Biochemist: The target is nucleoside 2-deoxyribosyltransferase from the Microgenomates group: MKIYFSAPISNVEKSAMDRYTLIVRTLKDLGHNILYDHLLNKNKEFLNRQTPKESLENQRLMTKRKNQADLIIIEASTPSFGIGQEIAYSLQNNKQVIILYLKGHKPHILQDEGQDLLFIHEYSLQDLSGTLSEAIEEAREKVDVRFNFYISPEIGRYLDWVSQTKKLPRSVFLRGLVEKHMRSDKEYKD

The starting minibinder is: QDKRLEAAFFFMLAGFYYSLERGELTPEEYEKFKDFAKKFNSPSIQKLIEEAIKAYEEYKKKQ

Structure prediction before any mutation:
């Protein structure tokens, strides 16, 4: 998927910037195309020294990349006015939004899981890849083609066992099997 | 729809107070907050908006 990643970069600790880097790297390792603000690796001094022209050019680039994205992922462990603006903008443009926060940094006002197009997930560094995979698959179910077919009771029992054992929805496991076969099928290209 | 926009409002509100406490809230951010807040008529949200406006007026006096 084409994913735009966003997070607060003003007045954040280096550990937050390190987490953002790890999130982007993990998303790439999962096979996603990451569209993100190239300023994520810039320090506060650089951001404060931008001319009005440079600032406008960066805003235009970010808007273009957000419009190209299939999914918006936002790391919200640090409170930011810009996060709320980002969420509102993305929803108004019918983009799906995943919100991540680090364990122990739950946003104070957050009550329940997200609605249509808005998904909220707590993560730890240890479970980041699993959390991202789960969050993306939940968002994907709202854009993917629904396909239904009958399965034998034997297949049903196996899927239930796998789902319980691997902590995965049955649909996620099945889709993963088909995707693996697609990648190895020498007769299927493009 | 309203629940999704309410989530956006609450994240803006959290950021509003975070910036206010740190002395980093700009007049432009305040105006954007007020403009977005107009979308909500819930009494509980209106109370939160009124509290935020009062907090900004005190913050402005310290500037």
């Amino acid at each position: 998927m084409k994913i735009y990643f966003s997070a607060p970069i003003s007045n954040v600790e280096k550990s937050a910037m390190d987490r953002y880097t790890l999130i982007v790297r993990t998303l790439k390792d999962l096979g996603h195309n990451i569209l993100y603000d190239h300023l994520l690796n810039k320090n506060k001094e650089f951001l404060n020294r931008q001319t009005p022209k440079e600032s406008l050019e960066n805003q235009r680039l970010m808007t273009k990349r957000k419009n190209q994205a299939d999914l918006i992922i936002i790391e919200a462990s640090t409170p930011s006015f810009g996060i709320g603006q980002e969420i509102a903008y993305s929803l108004q443009n019918n983009k799906q939004v995943i919100i991540l926060y680090l364990k122990g940094h739950k946003p104070h006002i957050l009550q329940d899981e997200g609605q249509d197009l808005l998904f909220i997930h707590e993560y730890s560094l240890q479970d980041l890849s699993g959390t991202l995979s789960e969050a993306i698959e939940e968002a994907r179910e709202k854009v993917d083609v629904r396909f239904n077919f009958y399965i034998s009771p034997e297949i049903g029992r196996y899927l239930d066992w796998v789902s319980q054992t691997k902590k995965l929805p049955r649909s996620v496991f099945l889709r993963g099997l088909v995707e693996k076969h697609m990648r190895s099928d020498k007769e299927y290209k493009d | 729809q309203d629940k999704r926009l309410e989530a956006a409002f609450f994240f803006m509100l959290a950021g509003f107070y975070y910036s206010l406490e740190r002395g980093e809230l700009t007049p432009e951010e305040y105006e954007k907050f007020k403009d977005f807040a107009k979308k909500f008529n819930s009494p509980s949200i209106q109370k939160l908006i009124e509290e935020a406006i009062k907090a900004y007026e005190e913050y402005k006096k310290k500037q």

Structural biologist: Every structure and binding effect here is inferred by computation, not observed.

Biochemist: Round one changes binder glutamate 24 to arginine and glutamate 29 to aspartate. The loop residue Glu24 hydrogen-bonds to target Asn11, while Glu29, in helix 2, lies against target Phe81. What happens?

Structural biologist: The pair is predicted to be tolerated, without gain, so the start remains the working design. Both contacts survive, and Arg24 also leans on Asn11, but binder Arg4 loses target Leu91.

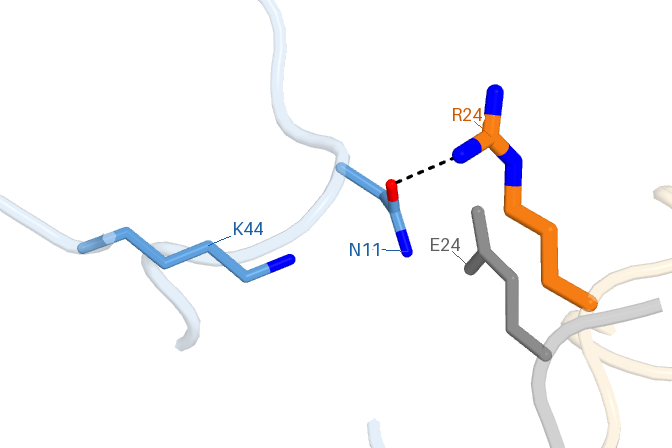
Glutamate 24 to arginine near target Asn11 and Lys44, with the old side chain gray, the new orange and target residues blue. Dashes in these pictures mark polar contacts in a single prediction; the text follows the consensus of the predictions, so the two can differ.

Biochemist: What about binder alanine 8 to histidine? Ala8 sits in helix 1, against target Ile87 and Ala88.

Structural biologist: That is predicted to be severely damaging and is dropped. No reliable binding pose emerges, probably because a bulky, polar ring cannot fit where a methyl group meets the target helix.

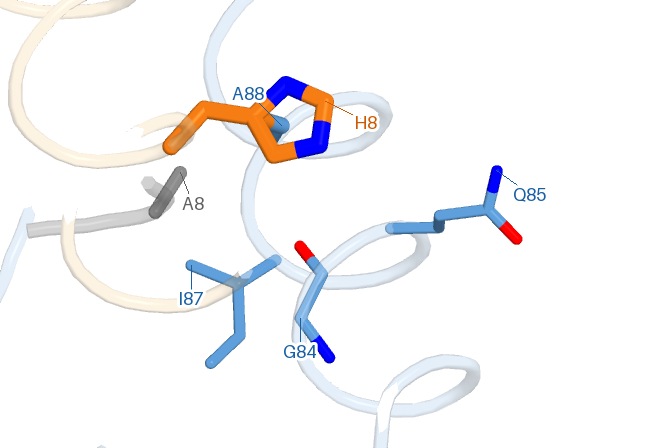
Alanine 8 to histidine beside target Gly84, Gln85, Ile87 and Ala88.

Biochemist: And binder phenylalanine 16 to isoleucine, where helix 1 only grazes target Phe81?

Structural biologist: This substitution is predicted to be advantageous and enters the working design. Ile16 settles against Phe81, suggesting that a compact, branched side chain fits that ring better.

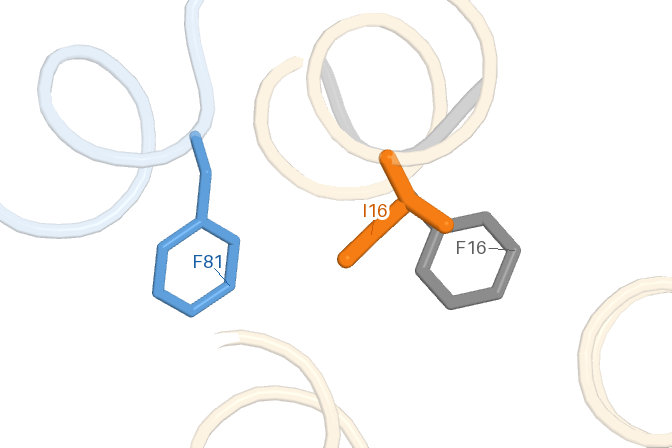
Phenylalanine 16 to isoleucine beside target Phe81.

Biochemist: Next come binder alanine 14 to aspartate, glutamate 24 to aspartate, lysine 34 to leucine and serine 42 to aspartate. Ala14 brushes target Pro79 and Ile109, Glu24 bonds to target Asn11, and the others make no lasting contact.

Structural biologist: Together they are predicted to be advantageous, and all are kept. Asp14 rests on Pro79 and Ile109, Asp24 retains the hydrogen bond, and Leu34 and Asp42 stay off the interface. Fuller contact at 14 may help, but no substitution can be credited alone.

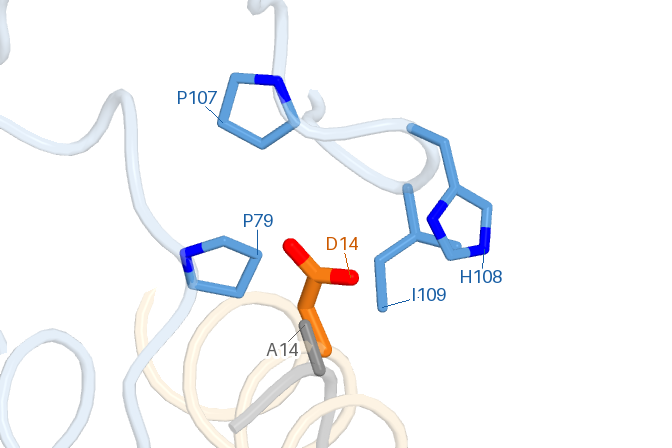
Alanine 14 to aspartate near target Pro79, Pro107, His108 and Ile109.

Biochemist: How about binder arginine 4 to threonine and arginine 22 to histidine, both in helix 1? Arg4 currently touches target Leu91 and Leu117; Arg22 touches and hydrogen-bonds to target Asn11.

Structural biologist: The working design takes both, as the pair is predicted to be advantageous. Thr4 keeps Leu91, and His22 touches Asn11 without the bond. Binder Tyr18 now meets Asn11 and hydrogen-bonds to its backbone, so shorter side chains may let the helix seat better.

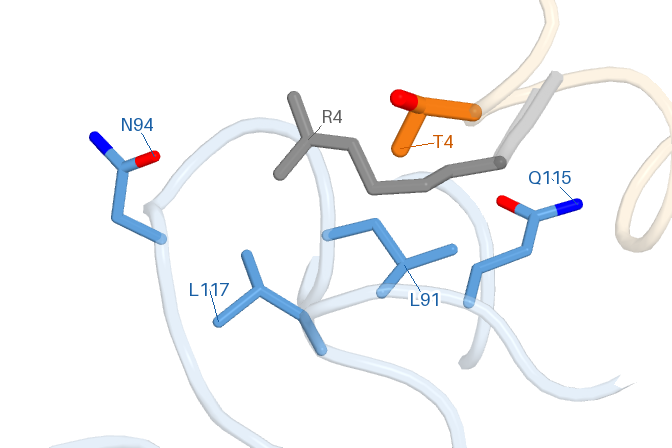
Arginine 4 to threonine near target Leu91, Asn94, Gln115 and Leu117.

Biochemist: Take binder phenylalanine 10 to lysine, phenylalanine 11 to arginine, glycine 15 to asparagine and glutamate 29 to leucine. On the target, Phe10 touches Ile109; Phe11 nestles among Ile87, Ile99, Pro107 and Leu110; Gly15 skims Pro79, Ser80 and Phe81; and Glu29 meets Phe81.

Structural biologist: The set is predicted to be highly damaging and is discarded. The binder has no dependable placement. Burying arginine's charge in a hydrophobic pocket is a plausible cause, as is crowding at 15.

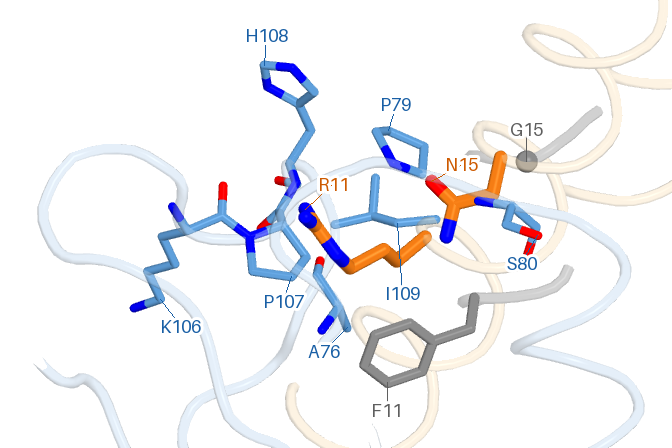
Phenylalanine 11 to arginine and glycine 15 to asparagine, overlaid on the earlier pose near target Ala76, Pro79, Ser80 and Pro107.

Biochemist: What of binder alanine 7 to serine, phenylalanine 11 to isoleucine, isoleucine 16 to methionine and histidine 22 to tyrosine? Ala7 grazes target Gln115 and Leu118, Phe11 fills its pocket, and Ile16 and His22 touch target Phe81 and Asn11, respectively.

Structural biologist: These are predicted to be very damaging, and none stays. With several contacts altered together and no trustworthy pose, the cause is unresolved.

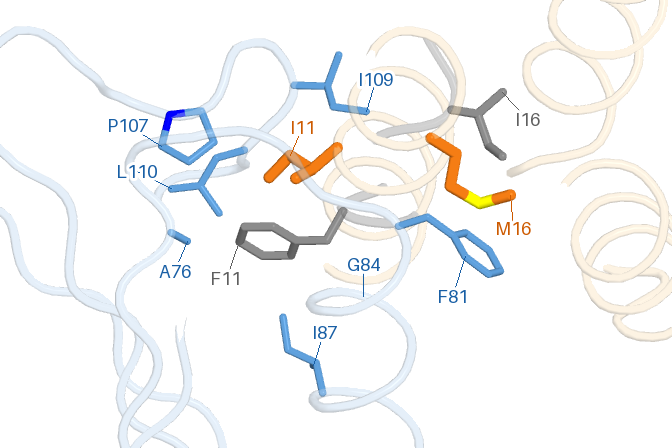
Phenylalanine 11 to isoleucine and isoleucine 16 to methionine, overlaid on the earlier pose near target Phe81, Ile87 and Leu110.

Biochemist: Another round changes binder phenylalanines 10 and 11 to valine, and glycine 15 and histidine 22 to leucine. The old residues face target Ile109, the pocket, the Pro79 loop and Asn11, respectively.

Structural biologist: Again the combination is predicted to be severely damaging and is set aside. No convincing complex forms. Leucine may need room that Gly15 does not, and valine may underfill the pocket, but neither effect is isolated.

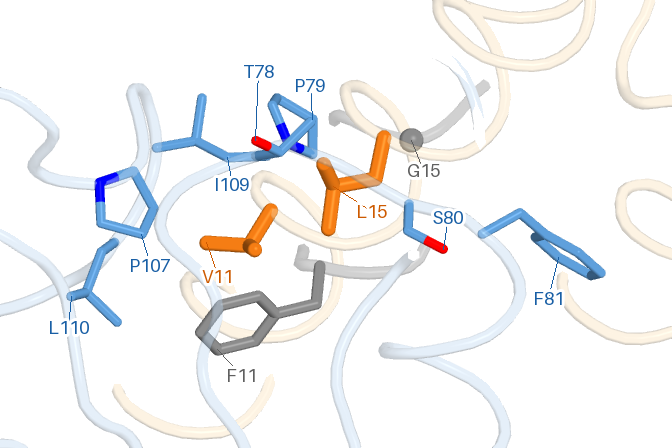
Phenylalanine 11 to valine and glycine 15 to leucine, overlaid on the earlier pose near target Pro79, Ser80, Phe81 and Leu110.

Biochemist: And binder lysine 3 to proline? The Lys3 backbone hydrogen-bonds to target Gln115.

Structural biologist: Proline is predicted to be tolerated, though with no benefit Lys3 stays. Pro3 only brushes Gln115, so that bond seems dispensable, and a helix's first turn usually accommodates proline.

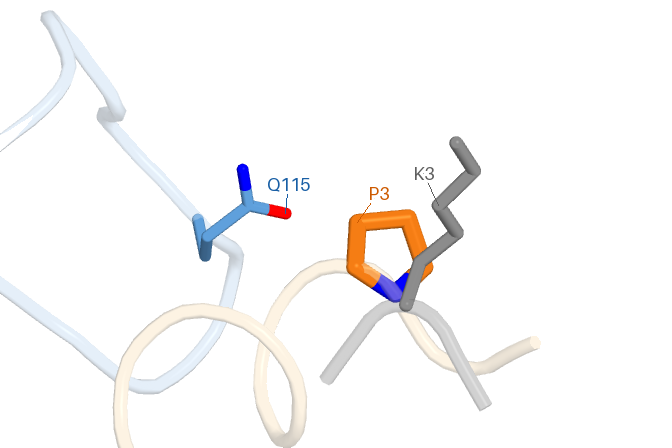
Lysine 3 to proline beside target Gln115.

Biochemist: Suppose we pair binder glutamate 6 to valine with phenylalanine 11 to isoleucine. Glu6 has no stable target contact, while Phe11 occupies the pocket.

Structural biologist: They are predicted to be tolerated, leaving the working design unchanged. Val6 makes no steady contact. Ile11 keeps target Ile87 and Leu110, trading Ile99 and Pro107 for Ile83 and Gly84. The pocket apparently accepts another sizeable hydrophobe, so Ile11 alone is unlikely to explain round seven.

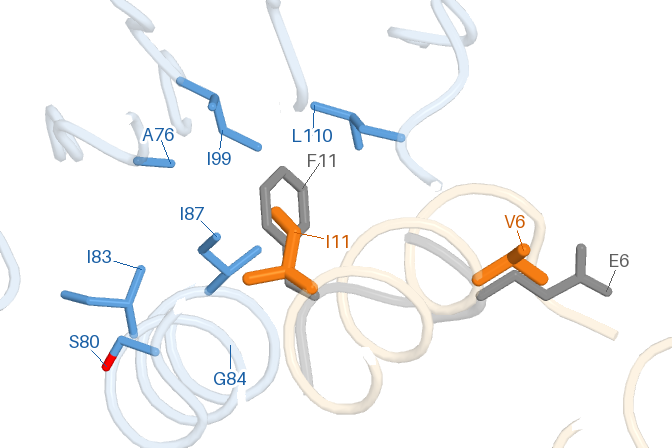
Phenylalanine 11 to isoleucine and glutamate 6 to valine, with target Ile83, Gly84, Ile87, Ile99 and Leu110.

Biochemist: What about binder phenylalanine 10 to serine and glutamate 50 to asparagine? Phe10 leans on target Ile109; Glu50, in helix 3, is off the interface.

Structural biologist: This pair is predicted to be neutral and is not adopted. Ser10 still touches Ile109 and hydrogen-bonds to the target's Leu110 backbone, while Asn50 remains uninvolved. Binder Phe9 picks up Leu110, binder Phe11 exchanges it for Ala76 and Ile109, and binder Asp14 loses Pro79. Gains and losses seem to cancel.

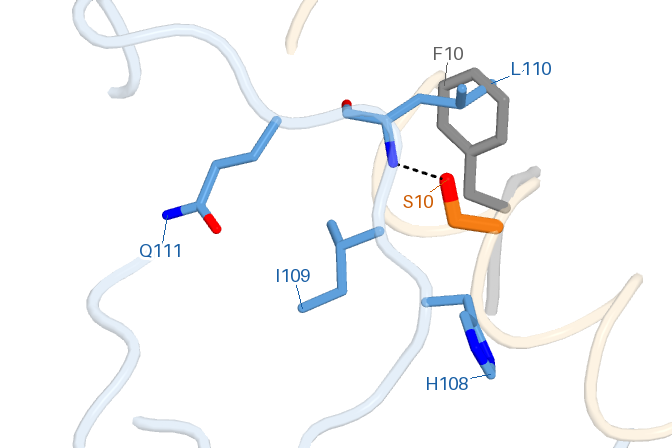
Phenylalanine 10 to serine beside target His108, Ile109, Leu110 and Gln111.

Biochemist: In helix 2, binder Phe36 rests on target Ala88. How does phenylalanine 36 to leucine fare?

Structural biologist: It is predicted to be strongly damaging, so Phe36 stays. Leu36 makes no sustained target contact, presumably because it lacks the ring's reach.

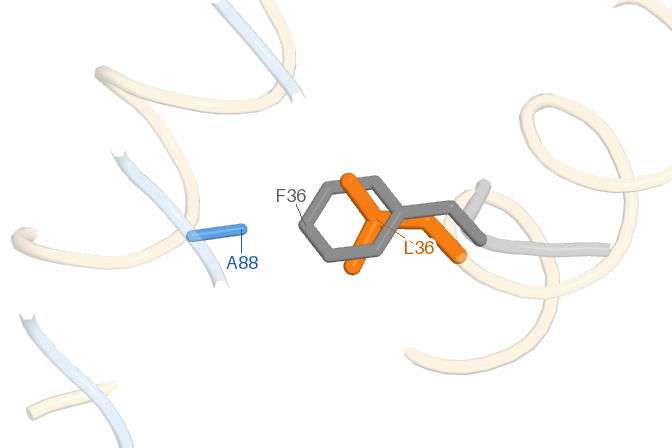
Phenylalanine 36 to leucine near target Ala88.

Biochemist: Consider binder glutamate 6 to valine with alanine 7 to phenylalanine. Glu6 holds no contact, and Ala7 lightly touches target Gln115 and Leu118.

Structural biologist: The two are predicted to be highly damaging and are rejected. No credible pose remains. Since Val6 appears in the tolerated tenth round, suspicion falls on Phe7, whose ring may not fit.

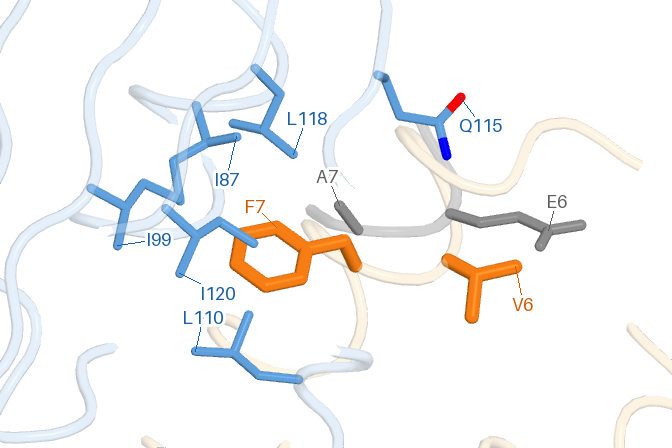
Alanine 7 to phenylalanine and glutamate 6 to valine, overlaid near target Leu110, Gln115 and Leu118.

Biochemist: Then there are binder phenylalanine 10 to arginine, phenylalanine 11 to tyrosine, aspartate 14 to asparagine and phenylalanine 33 to leucine. Phe10 touches target Ile109, Phe11 the pocket, Asp14 target Pro79 and Ile109, and Phe33 target Phe81.

Structural biologist: Collectively they are predicted to be very damaging and go no further. Arg10, Asn14 and Leu33 keep the same partners. Tyr11 hydrogen-bonds to the backbone of target Ala76 and Thr78 but leaves Ile87 and Ile99. Its hydroxyl may draw the ring from the hydrophobic wall, though the other substitutions could contribute.

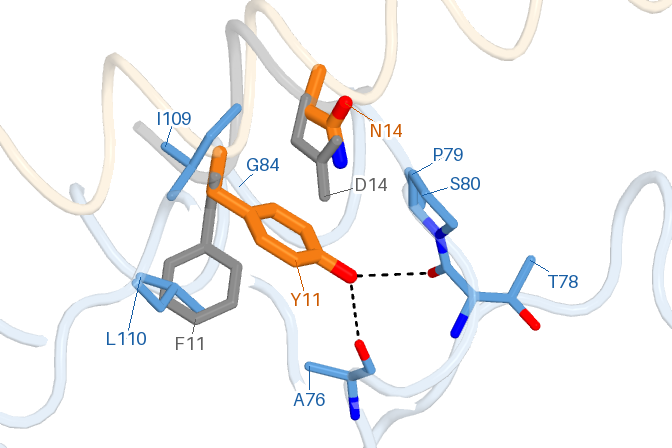
Phenylalanine 11 to tyrosine and aspartate 14 to asparagine near target Ala76, Thr78, Pro79 and Ile109.

Biochemist: How about binder phenylalanine 10 to threonine and tyrosine 18 to glutamate? Phe10 meets target Ile109, while Tyr18 spans target Asn11, Thr78 and Pro79 and bonds to the Asn11 backbone.

Structural biologist: Both are left behind, since the pair is predicted to be severely damaging. Thr10 retains Ile109, but Glu18 keeps only Pro79. Losing tyrosine's broad ring and hydrogen bond is the likelier cause.

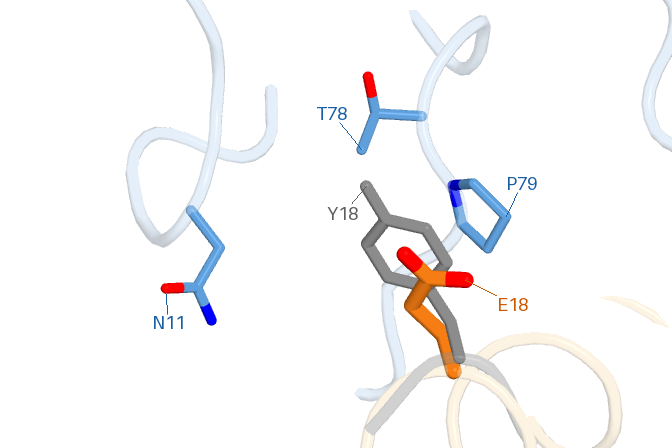
Tyrosine 18 to glutamate near target Asn11, Thr78 and Pro79.

Biochemist: And binder phenylalanine 10 to serine alone, at the contact with target Ile109?

Structural biologist: It is predicted to be tolerated, with no gain to carry forward. Ser10 keeps Ile109 and again bonds to the target's Leu110 backbone. Binder Phe9 gains Leu110, binder Phe11 swaps it for Ala76, and binder Asp14 trades Pro79 for a hydrogen bond to the His108 backbone. A ring at 10 seems optional.

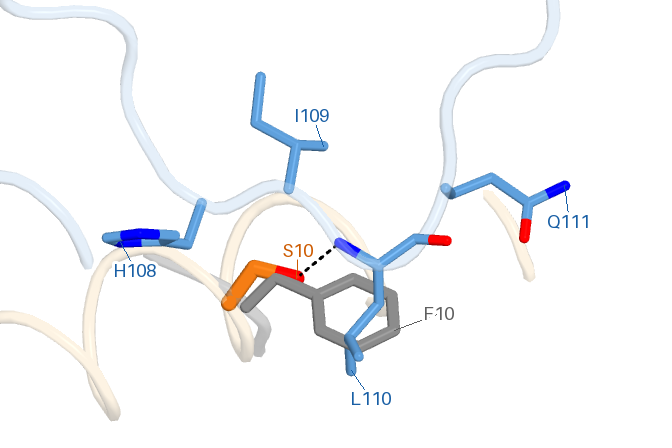
Phenylalanine 10 to serine with target His108, Ile109, Leu110 and Gln111.

Biochemist: What about binder alanine 8 to tyrosine, leucine 13 to methionine, aspartate 14 to glutamine and lysine 39 to leucine? On the target, Ala8 touches Ile87 and Ala88, Leu13 touches Ile109, Asp14 touches Pro79 and Ile109, and Lys39 grazes Gln92.

Structural biologist: This group is predicted to be heavily damaging and is not kept. It yields no reliable pose. Tyr8 is the leading suspect, because histidine alone has a similar effect there.

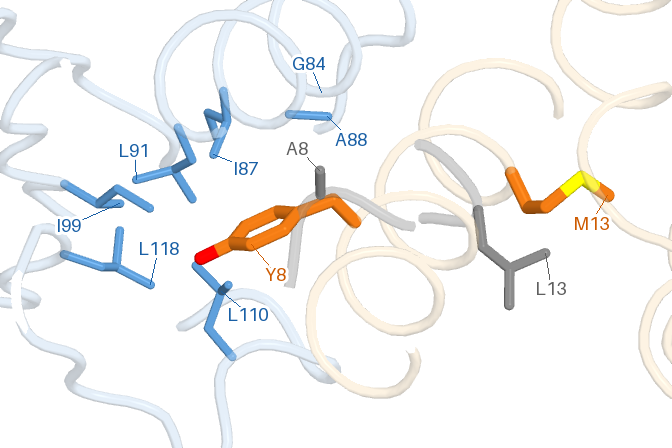
Alanine 8 to tyrosine and leucine 13 to methionine, overlaid near target Ile87, Ala88 and Leu110.

Biochemist: Which design comes out best overall?

Structural biologist: The working design from round five, predicted to bind far better than the start. It carries Thr4, Asp14, Ile16, His22, Asp24, Leu34 and Asp42: QDKTLEAAFFFMLDGIYYSLEHGDLTPEEYEKFLDFAKKFNDPSIQKLIEEAIKAYEEYKKKQ

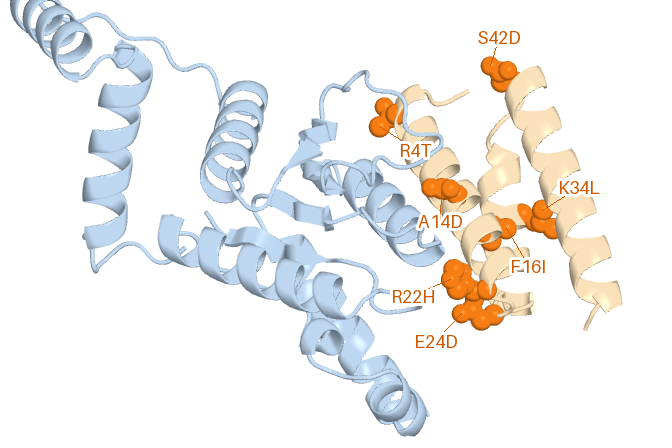
The final complex, with the target pale blue, the binder pale orange and side chains that differ from the start as orange spheres.

Biochemist: So what does this target want from a binder?

Structural biologist: The predictions favor a close-fitting helix 1, with small Ala8 against target Ile87 and Ala88, and probably small residues at 7 and 15. Binder position 11 suits phenylalanine, or apparently isoleucine, in the hydrophobic pocket. Binder Ile16, Met12 and Phe33 gather around target Phe81, while binder Phe36 reaches target Ala88. At the loops, binder Tyr18 bridges target Asn11 and Pro79, with binder Asp14, His22 and Asp24 alongside.

Binder positions 3 and 10 allow some freedom. The predictions argue against bulk at 8 and leucine at 36. Less certainly, since those substitutions come in groups, they disfavor large side chains at 7 or 15, charged or polar groups at 11, and losing the tyrosine at 18.